Mutating a minibinder against a bacterial YCII-related domain-containing protein

The target is a YCII-related domain-containing protein from bacteria.

Target sequence: MSVYLYRLIPPRPDFPAGMTPAEGAAMQSHFAYWTGQMNRGSVIVYGPVPDPKGTWGIAVLTVGDEAQARTICAGDPAVTANAGFSFELIAMPHAIVRGDTANAS

Starting binder sequence: SELEEARRELERVIRRVERVIRRIERRIGELNSEERRRYRRRLRRRYRAFLELYREFKRRIERASNTEDVRFLIYMFTMLLMTLRMLFEAIEE

In silico complex, binder last:
Amino acid sequence: MSVYLYRLIPPRPDFPAGMTPAEGAAMQSHFAYWTGQMNRGSVIVYGPVPDPKGTWGIAVLTVGDEAQARTICAGDPAVTANAGFSFELIAMPHAIVRGDTANAS
Amino acid sequence: SELEEARRELERVIRRVERVIRRIERRIGELNSEERRRYRRRLRRRYRAFLELYREFKRRIERASNTEDVRFLIYMFTMLLMTLRMLFEAIEE
């Protein structure tokens, strides 16, 4: 299993200011999508990151390889809505995950 | 239960949002003529948009009957909190 950081980039630095109905629907579908991924076991944690320079969203994935990670991330309704959201996918080759480290000794 | 824990967390984040709104309103009331003109030009539209979002998500609380709905509201109010803090700092500048 490999670990990846997904970072959802909002359409503008002051998001959610002036959030359109389309953007709001994308965010609600985005939330449901990652809840589903968590229930399937593909995600360790997901949620917003309060950053003084602008709140953004993350998900940390545990999947078989980068291709699987990219397929999952590309399927995010926030991205597919073409509402100005984008994403970054960053490998975490040295990630320490709860439970796995308890058995590694 | 998970629902009760999520509702308590939601209440905590809403209280933080409301505290920042009260600080913003107090500061707006203290602005002199030049500061108020700058606020109206640069920030007022954005602040009103945040207040509209706050009101919309407050209304959704009554319909949030499961953990997933409550957690989505926590997510949205958390986004509002940080954005409002940034706006407060912009008013101070």

Each outcome rests on how the interface is rated in a predicted structure, so structures and outcomes alike are computed, not measured.

The first mutant is R46->E + L53->I + R71->S + F72->A. On binder helix 2, R46 forms a salt bridge with target D14, and L53 lies against target P16 and M19. On helix 3, R71 and F72 meet target F31, and F72 also reaches target M27 and Q28. The mutant ranks far below the start. It has no reliable predicted placement, perhaps because it reverses a paired charge while removing nonpolar surface, though no single mutation can be blamed.

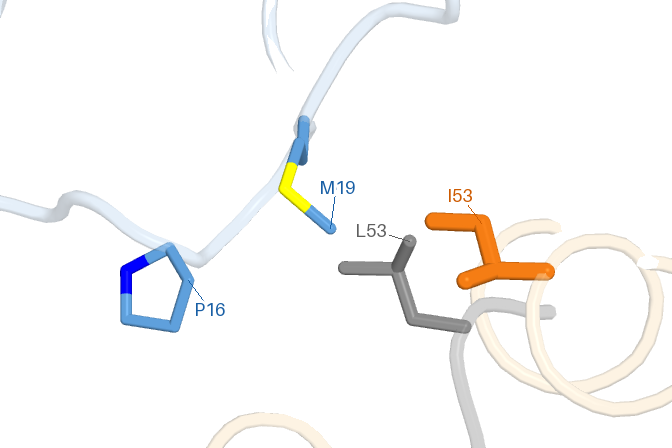
L53->I beside target P16 and M19, with the old side chain gray, the new one orange and target residues blue. These views use one predicted model apiece and draw its polar contacts as dashes; the description keeps to bonds found in a majority of the models.

M82->G removes a helix 3 side chain that rests on target P50. The modelled interface improves greatly, and this mutant becomes the running best. G82 only grazes target P50 and T55, but its neighbors gain contacts: binder T78 meets target P50, T83 hydrogen-bonds to the backbone of target F15, and M86 reaches target D14. The methionine probably held the helix away from these loops.

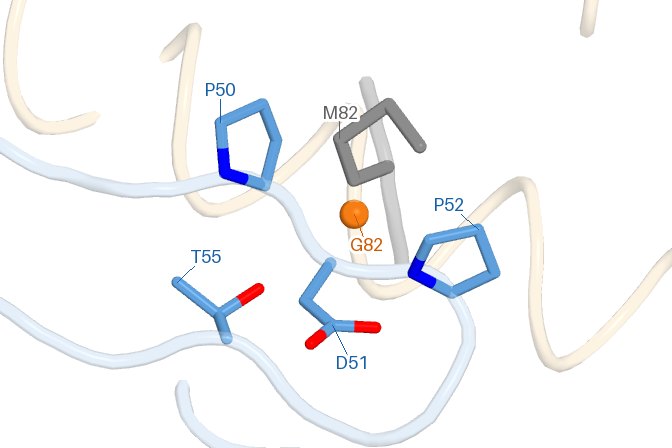
M82->G with target P50, D51, P52 and T55.

In R46->Q + E89->R, the first mutation replaces the salt-bridge partner of target D14, and the second a residue with no steady target contact. The pair ranks far lower. Q46 hydrogen-bonds to D14 and R89 lies against target P52, but these contacts apparently do not make up for the lost charge pair.

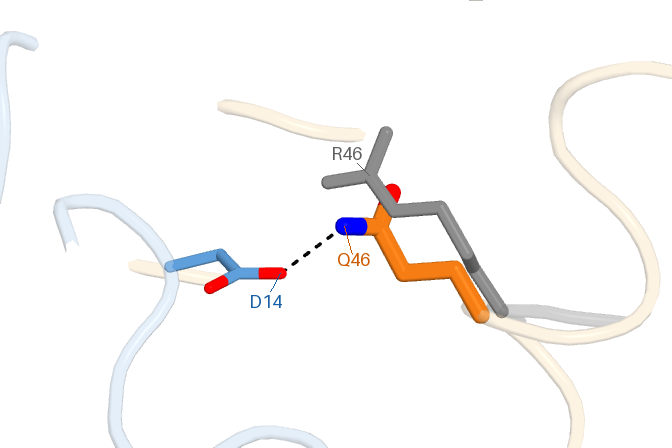
R46->Q beside target D14.

L80->E puts an acid in place of a leucine that only brushes target P16. The ranking is essentially unchanged, and the running best keeps L80. Glutamate brushes P16 just as lightly, which suggests a peripheral position where a charge can stay in water.

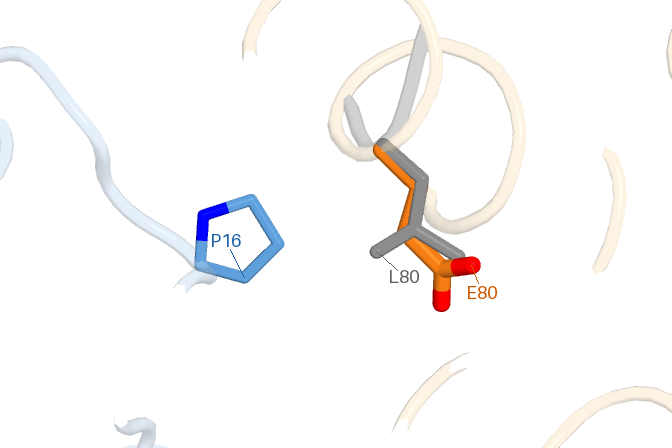
L80->E beside target P16.

M86->Q exchanges a methionine lying against target P13 and D14 for a polar residue of similar length. The modelled interface deteriorates. Although binder T83 gains contact with target P16, Q86 merely skims target P13, D14, P52, K53 and G54. In this setting the amide seems to give up packing without finding hydrogen bonds in return.

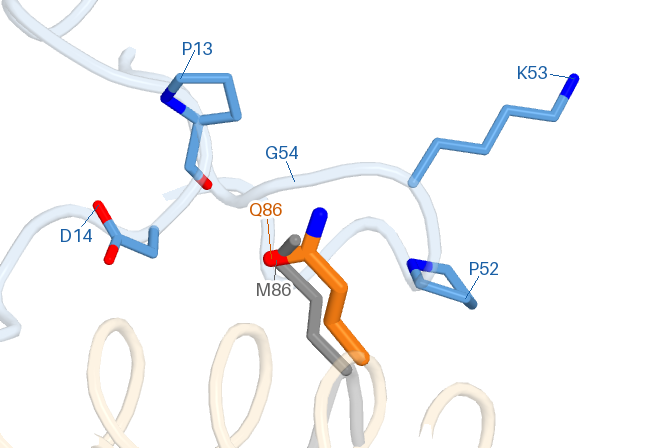
M86->Q among target P13, D14, P52, K53 and G54.

F72->M + L80->I alters the ring that covers target M27, Q28 and F31, along with the leucine near target P16. This mutant falls far down the ranking and cannot be placed on the target with confidence. Since position 80 has tolerated glutamate, suspicion falls on the flexible methionine at 72, although isoleucine's poorer fit to a helix could also matter.

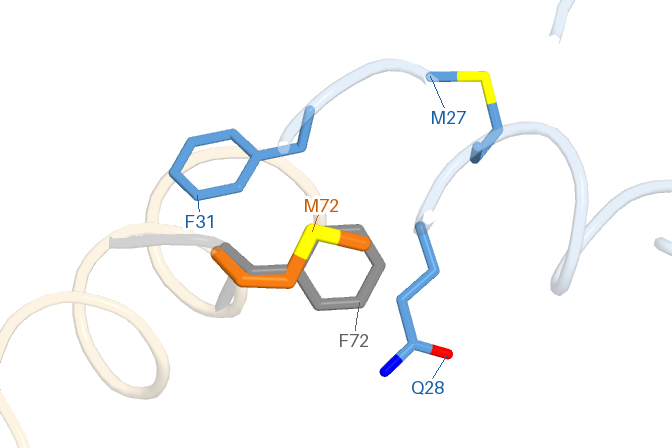
F72->M with target M27, Q28 and F31.

Next comes R60->N + F72->L + Y75->H + M86->E. Binder R60 grazes target Q28, F72 covers target M27, Q28 and F31, and M86 meets target P13 and D14. Binder Y75 sits among target M27, F31, G47 and P48 and hydrogen-bonds to target H30. The result ranks far lower, with no dependable pose. A smaller, more polar ring at 75 and an acid near D14 are both plausible causes, but their effects cannot be separated from the rest.

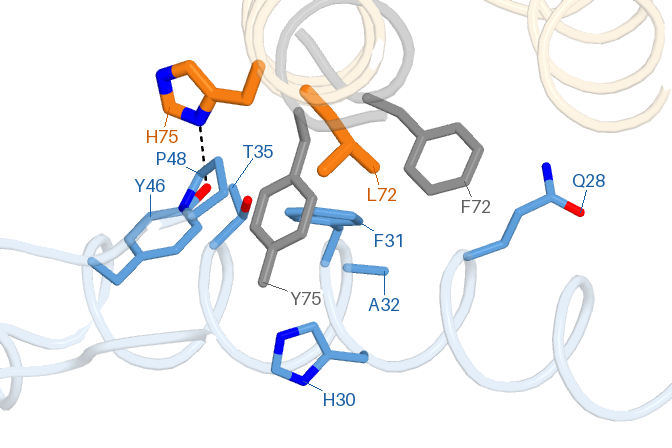
Y75->H + F72->L with target Q28, H30, F31, A32, T35, Y46 and P48.

R46->Q now appears alone, again replacing the arginine paired with target D14. The modelled interface deteriorates sharply. Q46 both touches and hydrogen-bonds to D14, so the missing ingredient is probably the positive charge. This mutation is enough to cause a large drop without E89->R.

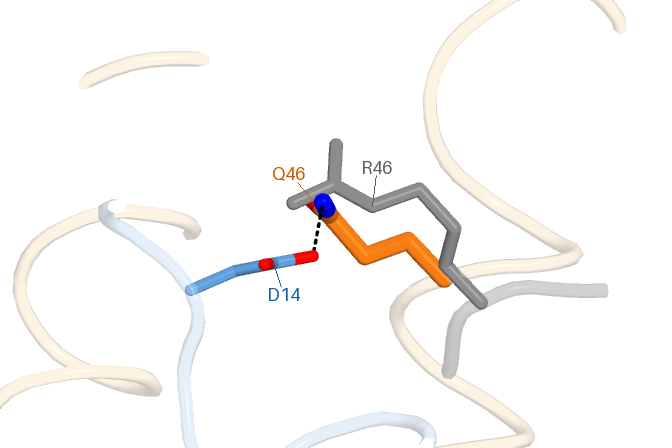
R46->Q next to target D14.

T78->D + R85->W changes a threonine resting on target P48 and P50 and an arginine at the edge of P50. The mutant ranks well below the running best, a large drop. D78 retains only P48 and W85 finds no steady partner, though binder L53 gains contact with target M19. One likely cost is setting a carboxylate against nonpolar proline rings, which cannot replace the water it sheds.

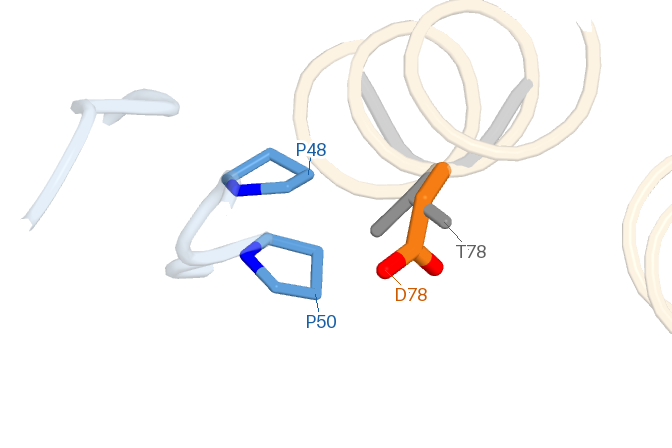
T78->D beside target P48 and P50.

The mutant E68->D + Y75->D + M76->F + R85->N replaces the tyrosine lodged between target F31 and P48 and the methionine on target M27. Binder E68 lightly touches target F31 and T35, as R85 does target P50. It ranks far lower, and its position on the target is uncertain. Trading a large ring for a small acid in a mostly nonpolar site is a reasonable, if unproven, explanation.

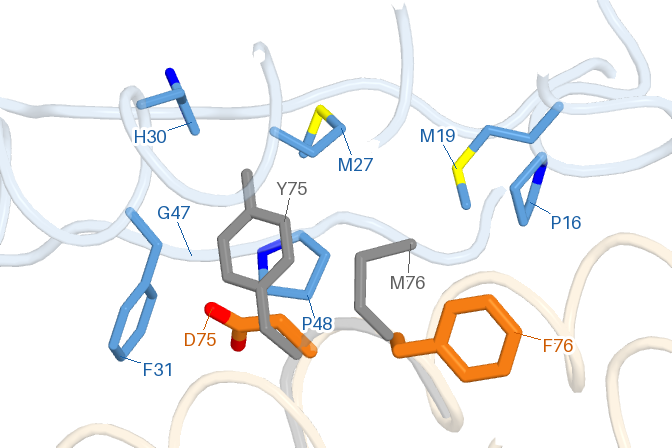
Y75->D + M76->F, laid onto the earlier design's pose, with target P16, M19, M27, H30, F31, G47 and P48.

Y75->E + M76->E makes acids of the same tyrosine and methionine, which share contact with target M27. The ranking drops steeply, and no convincing complex emerges. The patch around target M27 and F31 probably needs nonpolar partners and offers little to offset adjacent negative charges.

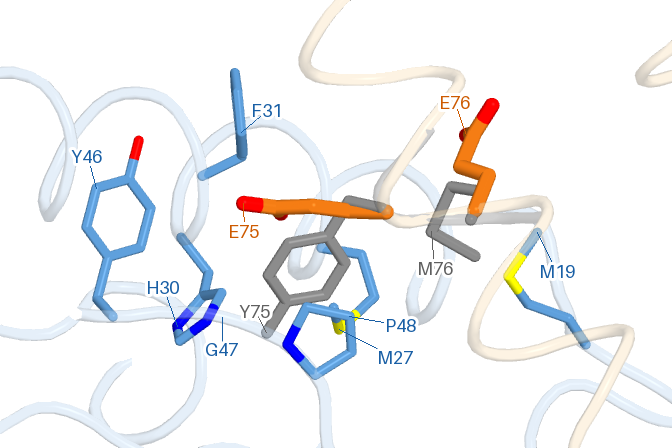
Y75->E + M76->E, laid onto the earlier design's pose, with target M19, M27, H30, F31, Y46, G47 and P48.

G29->R + F50->L + T83->G + M86->Q spans three helices. In the running best, G29 and F50 have no steady target contact, T83 touches target D14 and hydrogen-bonds to the backbone of target F15, and M86 lies on target P13 and D14. The mutant ranks far higher, and all four mutations are carried forward.

R29 still has no lasting contact, but L50 settles on target P16 and A17. Binder R46 and A49 also reach A17, and L53 gains target M19, while M79 loses P16. G83 lightly touches target P16 and T55, and Q86 now hydrogen-bonds to the backbone of target P13 and rests on target P52. Smaller side chains at 50 and 83 may let the helices sit closer, giving glutamine a partner it lacked when introduced alone. The credit nonetheless belongs to the combination.

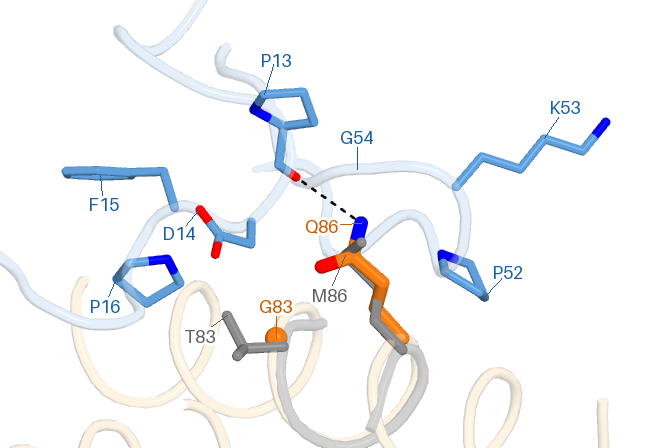
M86->Q + T83->G with target P13, D14, F15, P16, P52, K53 and G54.

L53->I + L80->E changes one leucine that contacts target P16 and M19 and another that grazes P16. A large deterioration of the modelled interface follows. I53 keeps M19 but loses P16, binder A49 loses target A17, and E80 still grazes P16. Because L80->E was neutral earlier, the likelier cause is isoleucine, which branches nearer the backbone and fills space differently from leucine.

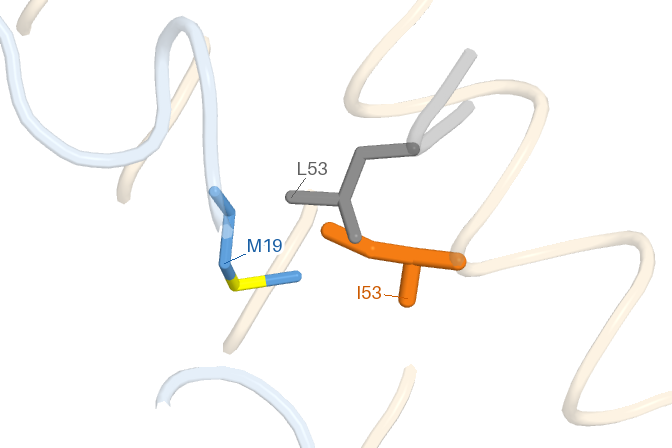
L53->I beside target M19, with the old binder laid onto the new pose.

In E68->I + F72->I + G82->E + G83->E, the original E68 skims target F31, A32 and T35, and F72 covers target M27, Q28 and F31. Both glycines lie near target T55, with G82 also near target P50 and D51 and G83 near target P16. The mutant ranks far lower. The binder adopts a different pose, in which I68 brushes target T35 and Y46, I72 keeps only F31, E82 has no steady contact, and E83 hydrogen-bonds to the backbone of target A17 and G18. Long, charged side chains probably do not fit where the glycines approached the target.

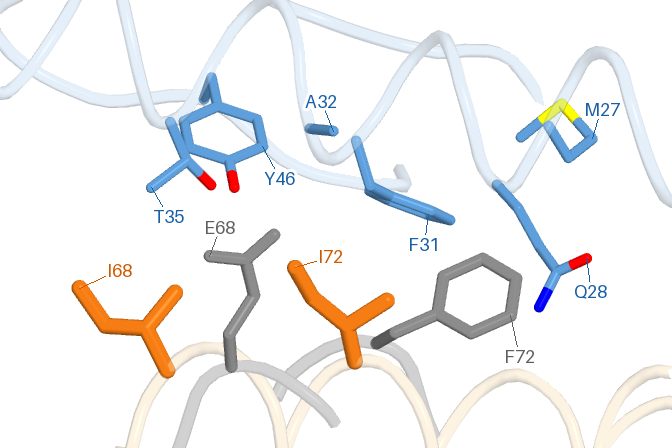
F72->I + E68->I with target M27, Q28, F31, A32, T35 and Y46.

F72->L + Y75->F shrinks the side chain on target M27, Q28 and F31 and removes the hydroxyl from the tyrosine that hydrogen-bonds to target H30. The modelled interface improves, making this the running best. L72 retains Q28 and F31, while F75 packs against H30 as well as target M27, F31, G47 and P48. Binder M76 trades target M19 for Q28, L81 reaches target P50, and the G83 backbone hydrogen-bonds to target T55.

The ring at 75 thus seems to matter more than its hydroxyl. F72->L also belonged to the low-ranking mutant containing Y75->H, a reminder that a poor combination does not rule out each of its members.

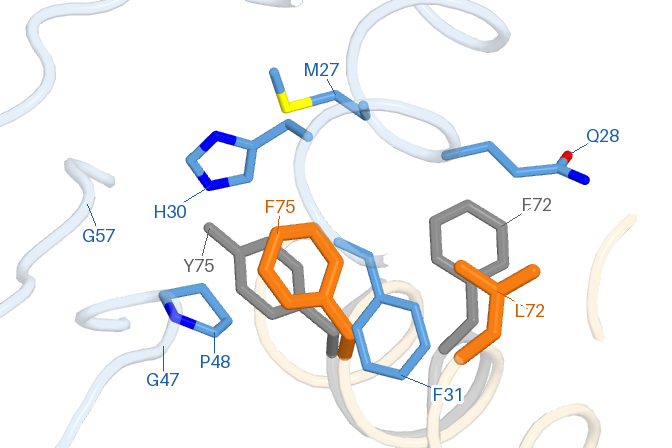
Y75->F + F72->L with target M27, Q28, H30, F31, G47, P48 and G57.

M79->Y + G82->A enlarges two residues on helix 3. M79 contacts target F15, M27, P48 and T55 and makes a backbone hydrogen bond to T55, while G82 skims target P50, D51 and T55. The mutant ranks far lower and is not kept. Y79 has the same packing partners but lacks the hydrogen bond, and A82 presses on P50 and T55. Binder Q86 gains a hydrogen bond to the backbone of target P52, yet T78 and L81 lose target P50, and M76 loses target Q28. Added bulk at either position may be wedging the helix away.

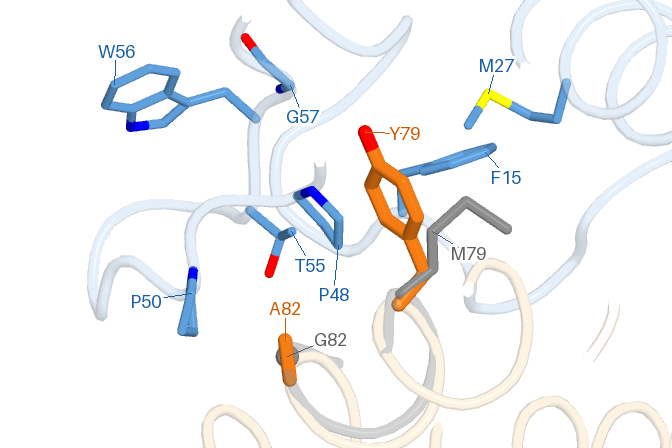
M79->Y + G82->A with target F15, M27, P48, P50, T55, W56 and G57.

The best design overall carries G29->R + F50->L + F72->L + Y75->F + M82->G + T83->G + M86->Q. It ranks far higher than the start, and its interface is predicted with confidence.

Final binder sequence: SELEEARRELERVIRRVERVIRRIERRIRELNSEERRRYRRRLRRRYRALLELYREFKRRIERASNTEDVRLLIFMFTMLLGGLRQLFEAIEE

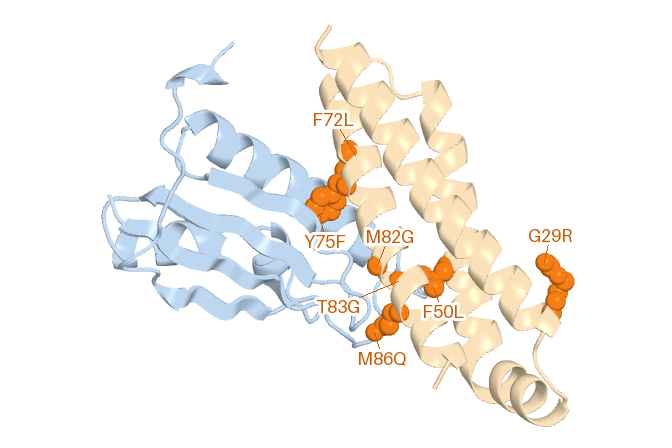
The whole final complex, with the target pale blue, the binder pale orange and side chains that differ from the start as orange spheres.

Against this target, the predictions favor a largely nonpolar face built from binder helices 2 and 3. On helix 3, an aromatic ring at 75 and methionine at 79 cover the region around target M27 and P48, supported by M76, T78 and, in company with F75, leucine at 72. On helix 2, L50, L53 and F57 cover target P16, A17 and M19. The favored polar residues are arginine at 46, whose charge complements target D14, and glutamine at 86, which hydrogen-bonds to the backbone of target P13 and K53 in the final design but ranks lower when introduced alone.

The predictions also favor leaving room for the target's loops, with glycine at binder position 82, the only improvement traced to a single mutation, and, in combination, glycine at 83. They disfavor removing the charge at 46. On the less direct evidence of combined mutations, they also disfavor acids at 75, 76 and 78, isoleucine at 53, methionine or isoleucine at 72, and extra bulk at 79, 82 and 83.